# Nanobody designs against an Amycolatopsis thermoflava anti-sigma factor antagonist

The target was an anti-sigma factor antagonist from Amycolatopsis thermoflava.

Target sequence: MEGSERQREWPQDVWDVAAVTVEHVDTIVVVTARGDFDLVTVPRLRAALAQALAGEPSPAVLVVDLTEVTFFGAAAMAALLEAGEIGGESTELRLAASEQSQRFLRIGGLDQIFTLYRSLEGALST

Starting nanobody, numbered sequentially along the chain: EVQLVESGGGLVQAGGSLRLSCVASGITFGLELMAWYRQPPGNERDWVATITSRLTGYADSVKGRFTVSRDNAKNTLYLQMNSLEPEDTATYYCWDASYEIWGQGTLVTVSS

Folding the sequences together gives this model.
């Protein structure tokens, strides 16, 4: 049974330059982001991350799938760091991101805090 | 034009302390995420610390010895370096994520 709690209109929703969904894949919670994440749109990502981490019990693994993100700015990186702090030792945060996004994340030092994957499949298979 | 200018580097004996500053100028919108890097002589640039409006993060090699902070009124990022070791010898750079720019660097030399 595929998770059906995702709310998704890629790429058909011209009103929505940024979309975030939360779903469960077996025992892993997956937050999927698509589009541009800047100061205006990052609150959606923050809310989804907070929702994912507030589960009871809190998840052992949270995957953030950024592979369909077209822009990922400083505010979005800050949101990921915040999620890592909230998850603490209880939740392993994994990031799936494009090669371009990984370069930006590495400059911010996030590769030394979180494990980066090239694909959602990679992030799920550990 | 947005610029980052580091200062406060110099020669210090092992066990000593230094405080680095990075002043941002030409800013038209807020600084959300900034970082310190260092480049030891003949080596690649290594991540040291990251600061956001809410959090700080540190490389394992500096945890407990270095503290990053900022003064938003002065657009200044700081790195307090304590218990310095010869391995901390490097040119230290600040970086801003919003503008994707680096400063010019300030040299720290830690002697035995």
């Amino acid at each position: 049974m595929e998770g059906s709690e995702r709310q998704r209109e890629w790429p058909q929703d011209v009103w929505d330059v940024a979309a975030v969904t939360v779903e469960h894949v077996d025992t892993i919670v997956v937050v999927t982001a698509r589009g541009d994440f800047d100061l205006v749109t990052v609150p959606r990502l923050r809310a989804a991350l907070a929702q994912a981490l507030a589960g009871e019990p809190s998840p052992a693994v949270l995957v953030v799938d950024l592979t369909e993100v077209t822009f990922f700015g400083a505010a979005a990186m800050a949101a990921l760091l915040e999620a890592g702090e909230i998850g603490g030792e209880s939740t392993e945060l994994r990031l799936a991101a494009s090669e371009q996004s990984q370069r930006f994340l590495r400059i911010g030092g996030l590769d030394q805090i979180f494990t980066l994957y090239r694909s959602l499949e990679g992030a799920l298979s550990t | 034009e947005v610029q980052l200018v580091e200062s406060g580097g110099g020669l210090v004996q092992a066990g000593g302390s230094l405080r680095l500053s990075c002043v941002a100028s030409g800013i038209t919108f807020g600084l959300e995420l900034m970082a310190w890097y260092r480049q030891p002589p003949g080596n690649e640039r290594d991540w040291v610390a990251t600061i956001t409006s809410r959090l700080t993060g540190y490389a394992d090699s500096v945890k407990g010895r270095f503290t990053v902070s900022r003064d938003n009124a002065k657009n200044t990022l700081y790195l307090q370096m304590n218990s310095l070791e010869p391995e901390d010898t490097a040119t230290y750079y600040c970086w801003d994520a919003s503008y994707e720019i680096w400063g010019q660097g300030t040299l720290v030399t830690v002697s035995s």

All structures and binding effects described here were computed, and none was measured.

Design 1. Ala59Glu changed a CDR2 residue that grazed target Gln112 in the starting nanobody, the initial reference. The predicted effect on binding was a probable impairment, and the mutation was dropped. The variant could not be placed reliably on the target. A negative charge may have been unwelcome at this edge of the interface, although no contacts were available to confirm that.

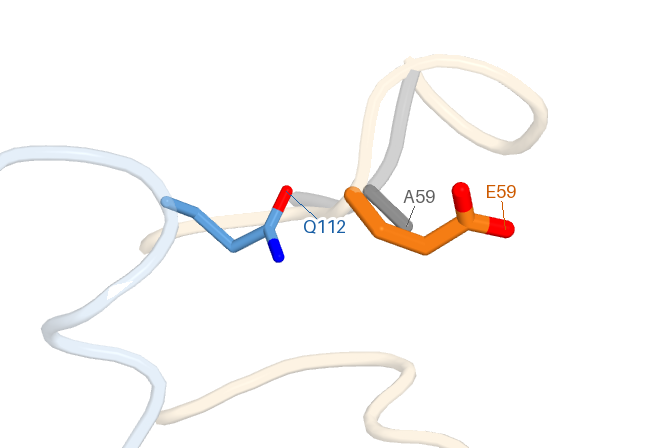
Ala59Glu near target Gln112, with the old side chain in gray, the new one in orange and target residues in blue. Only one of the repeated predictions is pictured each time, with dashes for its possible hydrogen bonds; only those that persist from model to model count as bonds in the text.

Design 2. Leu33Arg+Arg54Lys altered two loops. Leu33 in CDR1 lay against target Met77, while Arg54 in CDR2 formed a salt bridge with target Glu82 and sat near the like charge of target Arg46. The pair was expected to weaken binding greatly and was discarded. No dependable binding mode emerged. Arg33 plausibly brought a charge onto a nonpolar patch, and Lys54 may have paired less well with Glu82, but the two effects could not be separated.

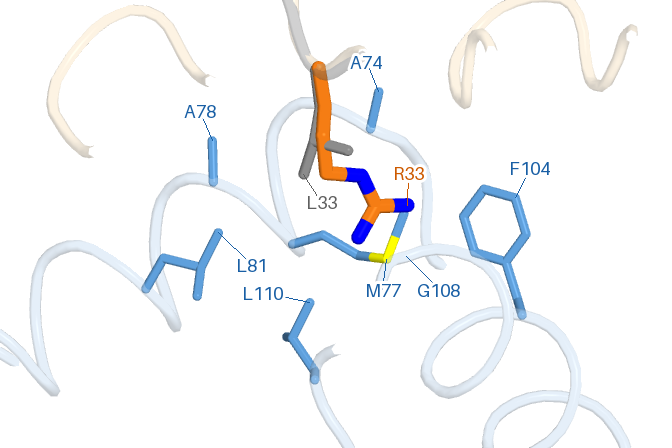
Leu33Arg, with the variant laid onto the earlier design's pose, near target Ala74, Met77, Ala78 and Leu81.

Design 3. Ser98Asp replaced a CDR3 residue that only brushed target Ala74. The predicted outcome for engagement of the target was no change, so Ser98 stayed. The aspartate made the same marginal contact. This position was probably exposed enough for its new charge to remain in water.

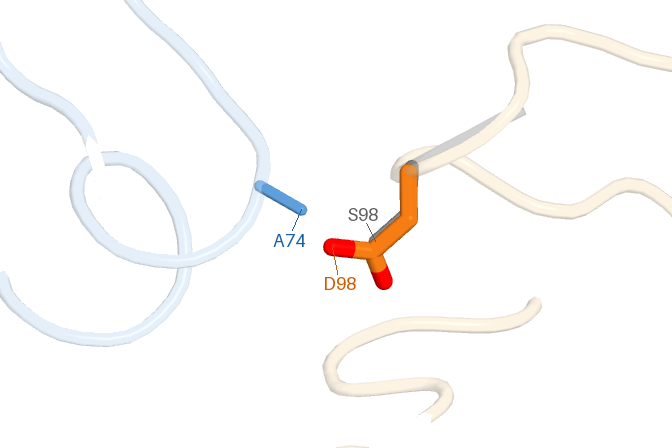
Ser98Asp beside target Ala74.

Design 4. Glu32Gln removed the charge from a CDR1 residue resting on target Ala74, Ala75 and Ala78. Afterward, the binder was predicted to hold the target about as tightly as the reference did, and the mutation was not kept. The binder adopted a different pose, in which Gln32 had no persistent target contact. Because the pose moved, the result said little about the value of the original contacts.

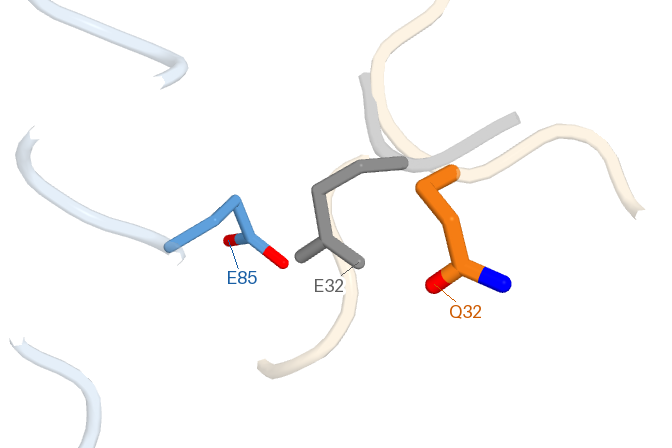
Glu32Gln, with the old binder laid onto the new pose and target Glu85 drawn.

Design 5. Thr50Ser took a methyl group from a CDR2 residue that hydrogen-bonded to the backbone of target Gly108. The variant was predicted to be affinity-lowering and was set aside. Ser50 kept the hydrogen bond. Elsewhere, binder Thr52 gained a hydrogen bond to target Glu82 and binder Arg54 came against target Arg46, while binder Leu55 lost target Leu81. The hydrogen bond alone seemed insufficient, and threonine's branched shape probably helped fill the space.

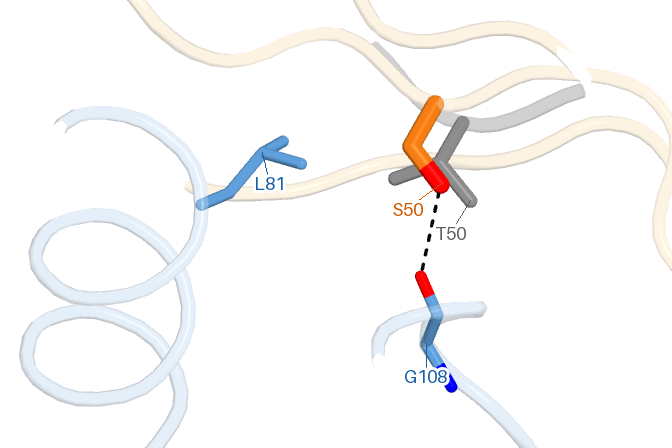
Thr50Ser near target Leu81 and Gly108.

Design 6. Ala97Arg lengthened a small CDR3 residue that sat against target Ala74. The prediction was a probable impairment, and a large one, so the reference stood. The complex had no trustworthy arrangement. Arginine's broad guanidinium group may have been hard to accommodate on this largely nonpolar surface.

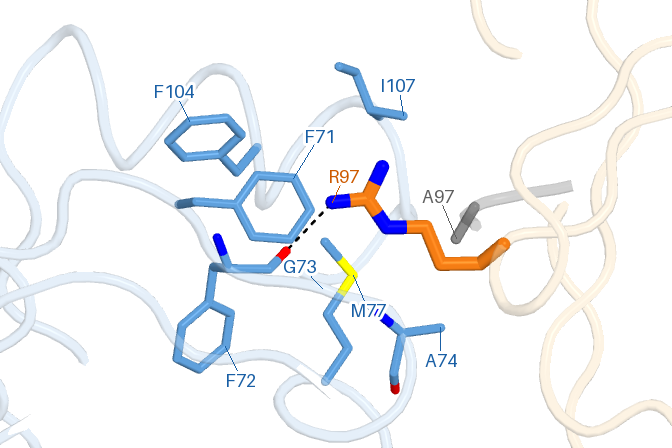
Ala97Arg among target Phe72, Gly73, Ala74, Met77 and Phe104.

Design 7. Thr50Ile removed the hydroxyl from the residue bonded to the backbone of target Gly108. It was expected to leave binding as it was, and Thr50 was retained. Ile50 made nonpolar contact with target Leu81 and Gly108, while binder Leu55 lost target Glu85. The added packing apparently made up for the missing hydrogen bond. Together with the serine result, this suggested that a compact, branched side chain mattered more than the hydroxyl.

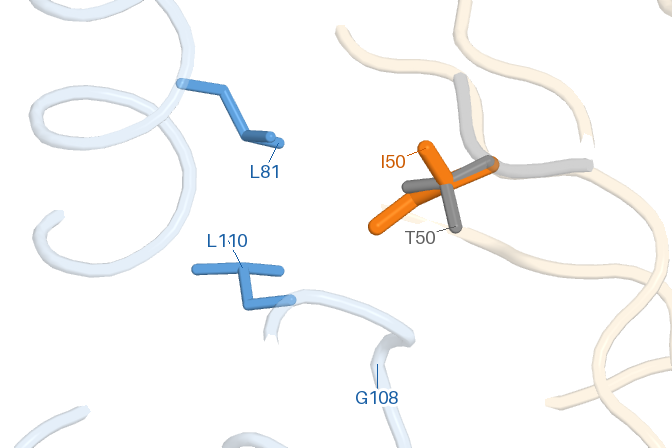
Thr50Ile near target Leu81, Gly108 and Leu110.

Design 8. Leu55Met+Glu100Trp changed a CDR2 residue lying across target Leu81, Glu82 and Glu85, and a CDR3 residue touching target Phe104. The predicted outcome for target engagement was a loss, and neither mutation was carried forward. The binder's position became uncertain. Tryptophan might have been too bulky beside Phe104, but this design alone could not assign the loss to either mutation.

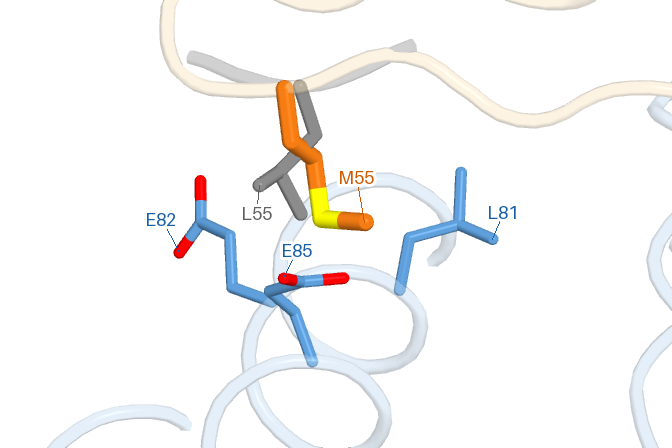
Leu55Met beside target Leu81, Glu82 and Glu85.

Design 9. Thr50Arg put a long, charged residue in place of the threonine bonded to target Gly108. The binder was then predicted to hold the target far more loosely than the reference did, and the mutation was rejected. No reliable pose was found. A space that accepted threonine or isoleucine probably offered neither the room nor the solvation that arginine needed.

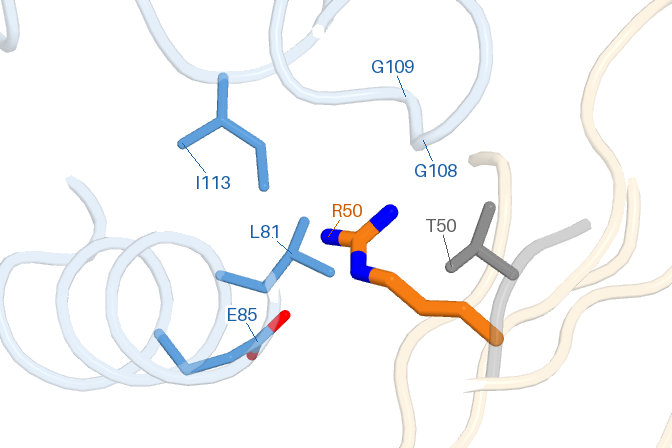
Thr50Arg near target Leu81, Glu85, Gly108, Gly109 and Ile113.

Design 10. Trp95Glu replaced the CDR3 aromatic ring that contacted target Met77, Phe104, Ile107 and Gly108. The variant was predicted to be strongly affinity-lowering, so Trp95 stayed. The binder no longer settled into a credible position. The likely cause was the loss of a broad hydrophobic surface, compounded by placing a carboxylate among nonpolar groups.

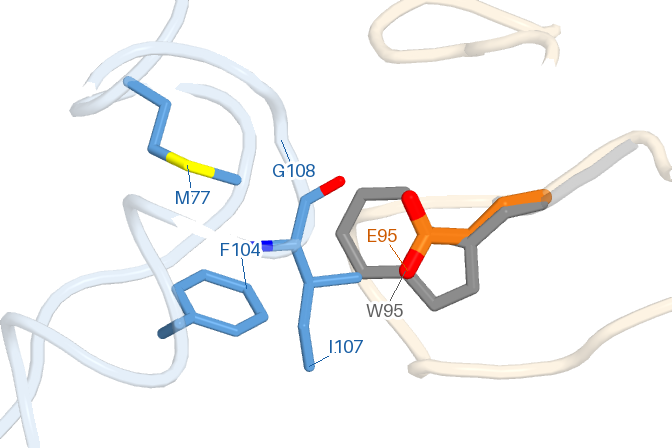
Trp95Glu, with the variant laid onto the earlier design's pose, near target Met77, Phe104, Ile107 and Gly108.

Design 11. Gly57Ala added a methyl group at a CDR2 position with no lasting target contact. The predicted effect was a probable improvement, and this design became the reference. Ala57 lightly touched target Ile113, while binder Leu55 lost target Glu85. The small nonpolar contact may have helped, as may a backbone less flexible than glycine's.

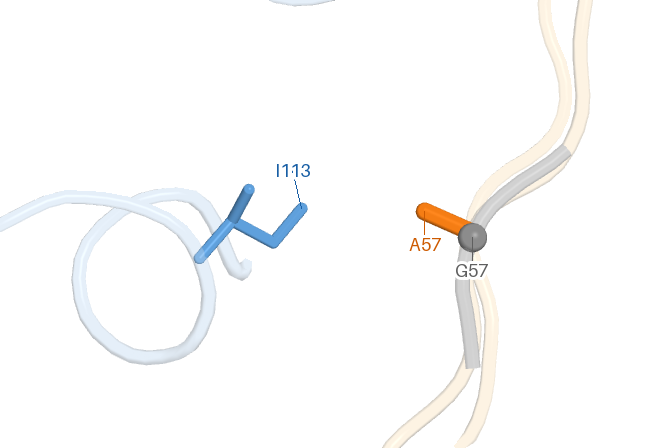
Gly57Ala beside target Ile113.

Design 12. Ala59Asn introduced a neutral amide where alanine had grazed target Gln112. It was expected to leave binding unchanged and was not adopted. Asn59 hydrogen-bonded to Gln112, but binder Glu32 came close to the like charge of target Glu82. These effects may have cancelled, or the bond may simply have replaced one to water. Asparagine appeared better tolerated here than the longer, charged glutamate.

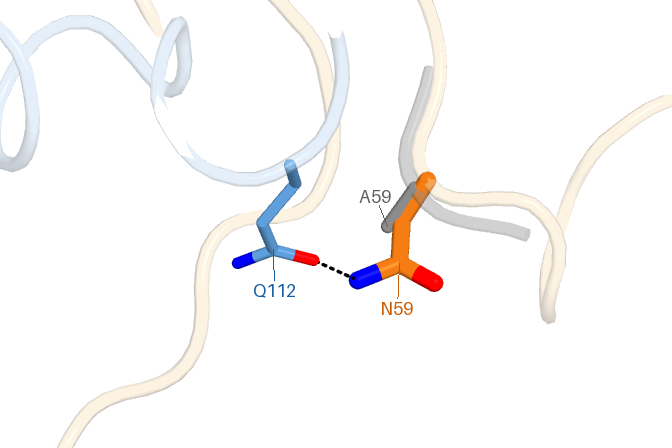
Ala59Asn beside target Gln112.

Design 13. Leu33Asp placed an acid at the CDR1 position that lay against target Met77. The predicted outcome for engagement was a large loss, and Leu33 was kept. The variant could not be positioned with any certainty. Both designs with a charge here had fared badly, consistent with a need for a hydrophobic residue, although only this one isolated the position.

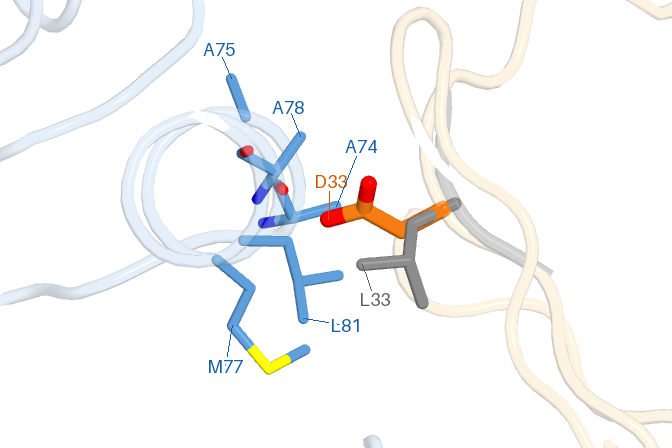
Leu33Asp, with the variant laid onto the earlier design's pose, near target Ala74, Met77, Ala78 and Leu81.

Design 14. Thr56Ser trimmed a CDR2 residue that had no regular contact with the target. Afterward, the binder was predicted to hold the target more tightly than the reference did, and it became the new reference. Ser56 also stayed clear of the target, so contacts did not explain the gain. An effect on loop shape was possible.

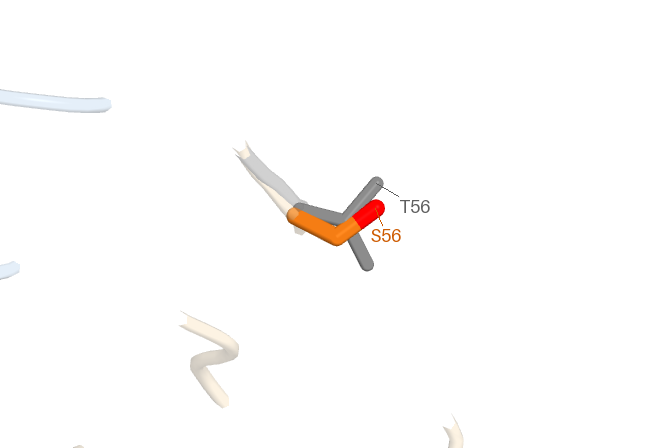
Thr56Ser, with no target residue close enough to be drawn.

Design 15. Leu55Met, now on its own, replaced a leucine that touched target Leu81 and Glu82. The variant was predicted to be affinity-preserving, and the reference was unchanged. Met55 kept those contacts and also reached target Glu85, perhaps at a cost in ordering its flexible side chain. This pointed to Glu100Trp as the likelier source of the loss in design 8, although the reference had changed in between.

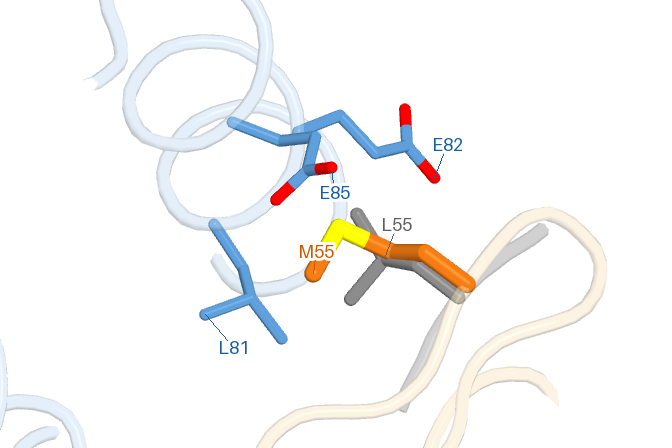
Leu55Met near target Leu81, Glu82 and Glu85.

Design 16. Leu55Val shortened the same residue over target Leu81 and Glu82. The prediction was a probable improvement, and Val55 entered the reference. Valine contacted target Leu81, Glu82 and Glu85. In addition, binder Thr50 gained contact with target Leu81, and binder Trp95 with target Met77. Methionine had reached Glu85 without benefit, so the gain more likely came from the compact valine letting other residues sit closer.

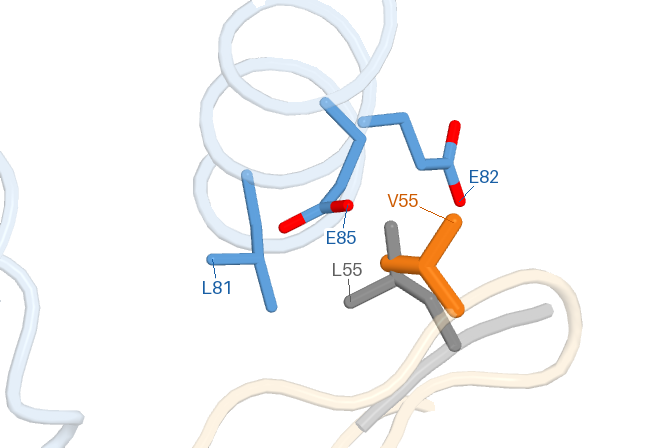
Leu55Val against target Leu81, Glu82 and Glu85.

Design 17. Ala97Lys put a long, basic side chain at the CDR3 position next to target Ala74. It was expected to leave binding about the same and was not retained. Lys97 lay along target Gly73, Ala74 and Met77, and the binder's framework Tyr37 and Trp47 gained hydrogen bonds to the backbone of target Gly108. In exchange, binder Glu32 lost its contact with target Ala75 and a salt bridge to target Arg46, and binder Leu33 lost target Ala78. These shifts apparently balanced. The tolerance of lysine suggested that arginine's problem had been its bulkier head group more than its charge.

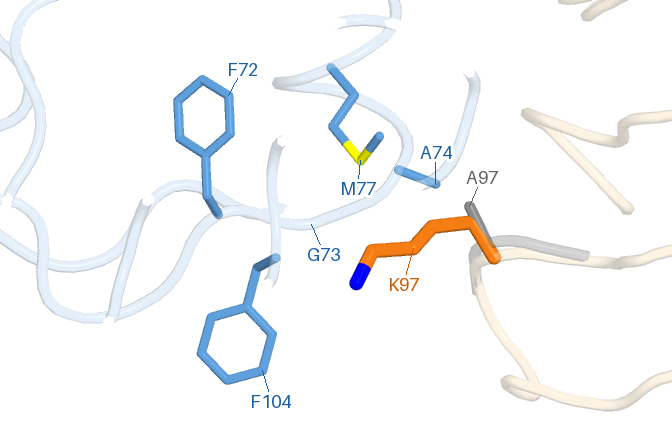
Ala97Lys near target Gly73, Ala74, Met77 and Phe104.

Design 18. Gly30Pro+Ser53Arg changed one residue in CDR1 and one in CDR2, neither in steady contact with the target. The predicted outcome for engagement was an improvement, and both were carried forward. Neither new residue made a lasting contact either. Binder Thr52 gained target Leu81, while binder Glu32 lost its salt bridge with target Arg46. Proline may have stiffened CDR1, and arginine may have complemented the nearby acidic surface from a distance, but neither mutation was tested alone.

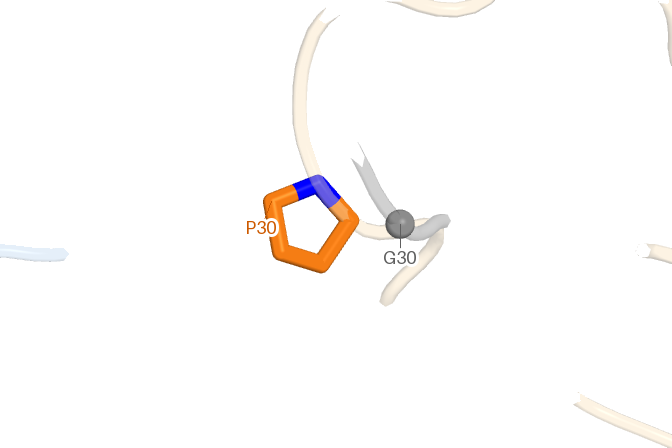
Gly30Pro, with no target residue close enough to be drawn.

Design 18 was the best overall, combining Gly30Pro+Ser53Arg+Leu55Val+Thr56Ser+Gly57Ala. It was predicted to bind far better than the starting nanobody, and its interface was modelled with confidence.

Final sequence: EVQLVESGGGLVQAGGSLRLSCVASGITFPLELMAWYRQPPGNERDWVATITRRVSAYADSVKGRFTVSRDNAKNTLYLQMNSLEPEDTATYYCWDASYEIWGQGTLVTVSS

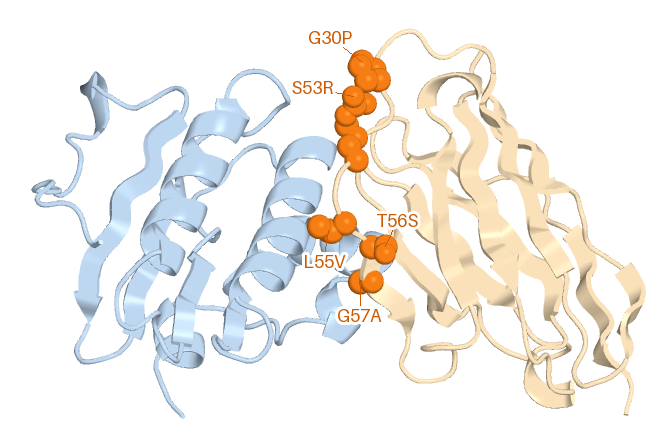
The final complex, with the target in pale blue, the binder in pale orange and the side chains that differ from the start as orange spheres.

For this target, the predictions favored hydrophobic cover over the helical surface formed by its Met77, Ala78, Phe104 and Ile107. On the binder, that meant a large aromatic at Trp95 and an aliphatic residue at Leu33. Framework residues extended the interface: Tyr37 hydrogen-bonded to the backbone of target Arg106 and Ile107, Trp47 covered target Gly109, Gln112 and Ile113, and Trp102 met target Ile107. None of these framework positions was varied.

In CDR2, the predictions favored compact side chains: branched threonine or isoleucine at 50 by target Leu81 and Gly108, valine at 55 over target Leu81, and alanine at 57 by target Ile113. Binder Thr52 and Arg54 supplied polar partners for target Glu82, though neither was tested in isolation. Ser56 and the Pro30 and Arg53 pair were favored without direct contact.

The predictions argued against charge at binder positions 33 and 95, serine or arginine at 50, glutamate at 59, arginine at 97 and, less certainly, tryptophan at 100. Extra hydrogen bonds at the edge of the interface brought no predicted gain, whereas small adjustments in and around the binding loops did.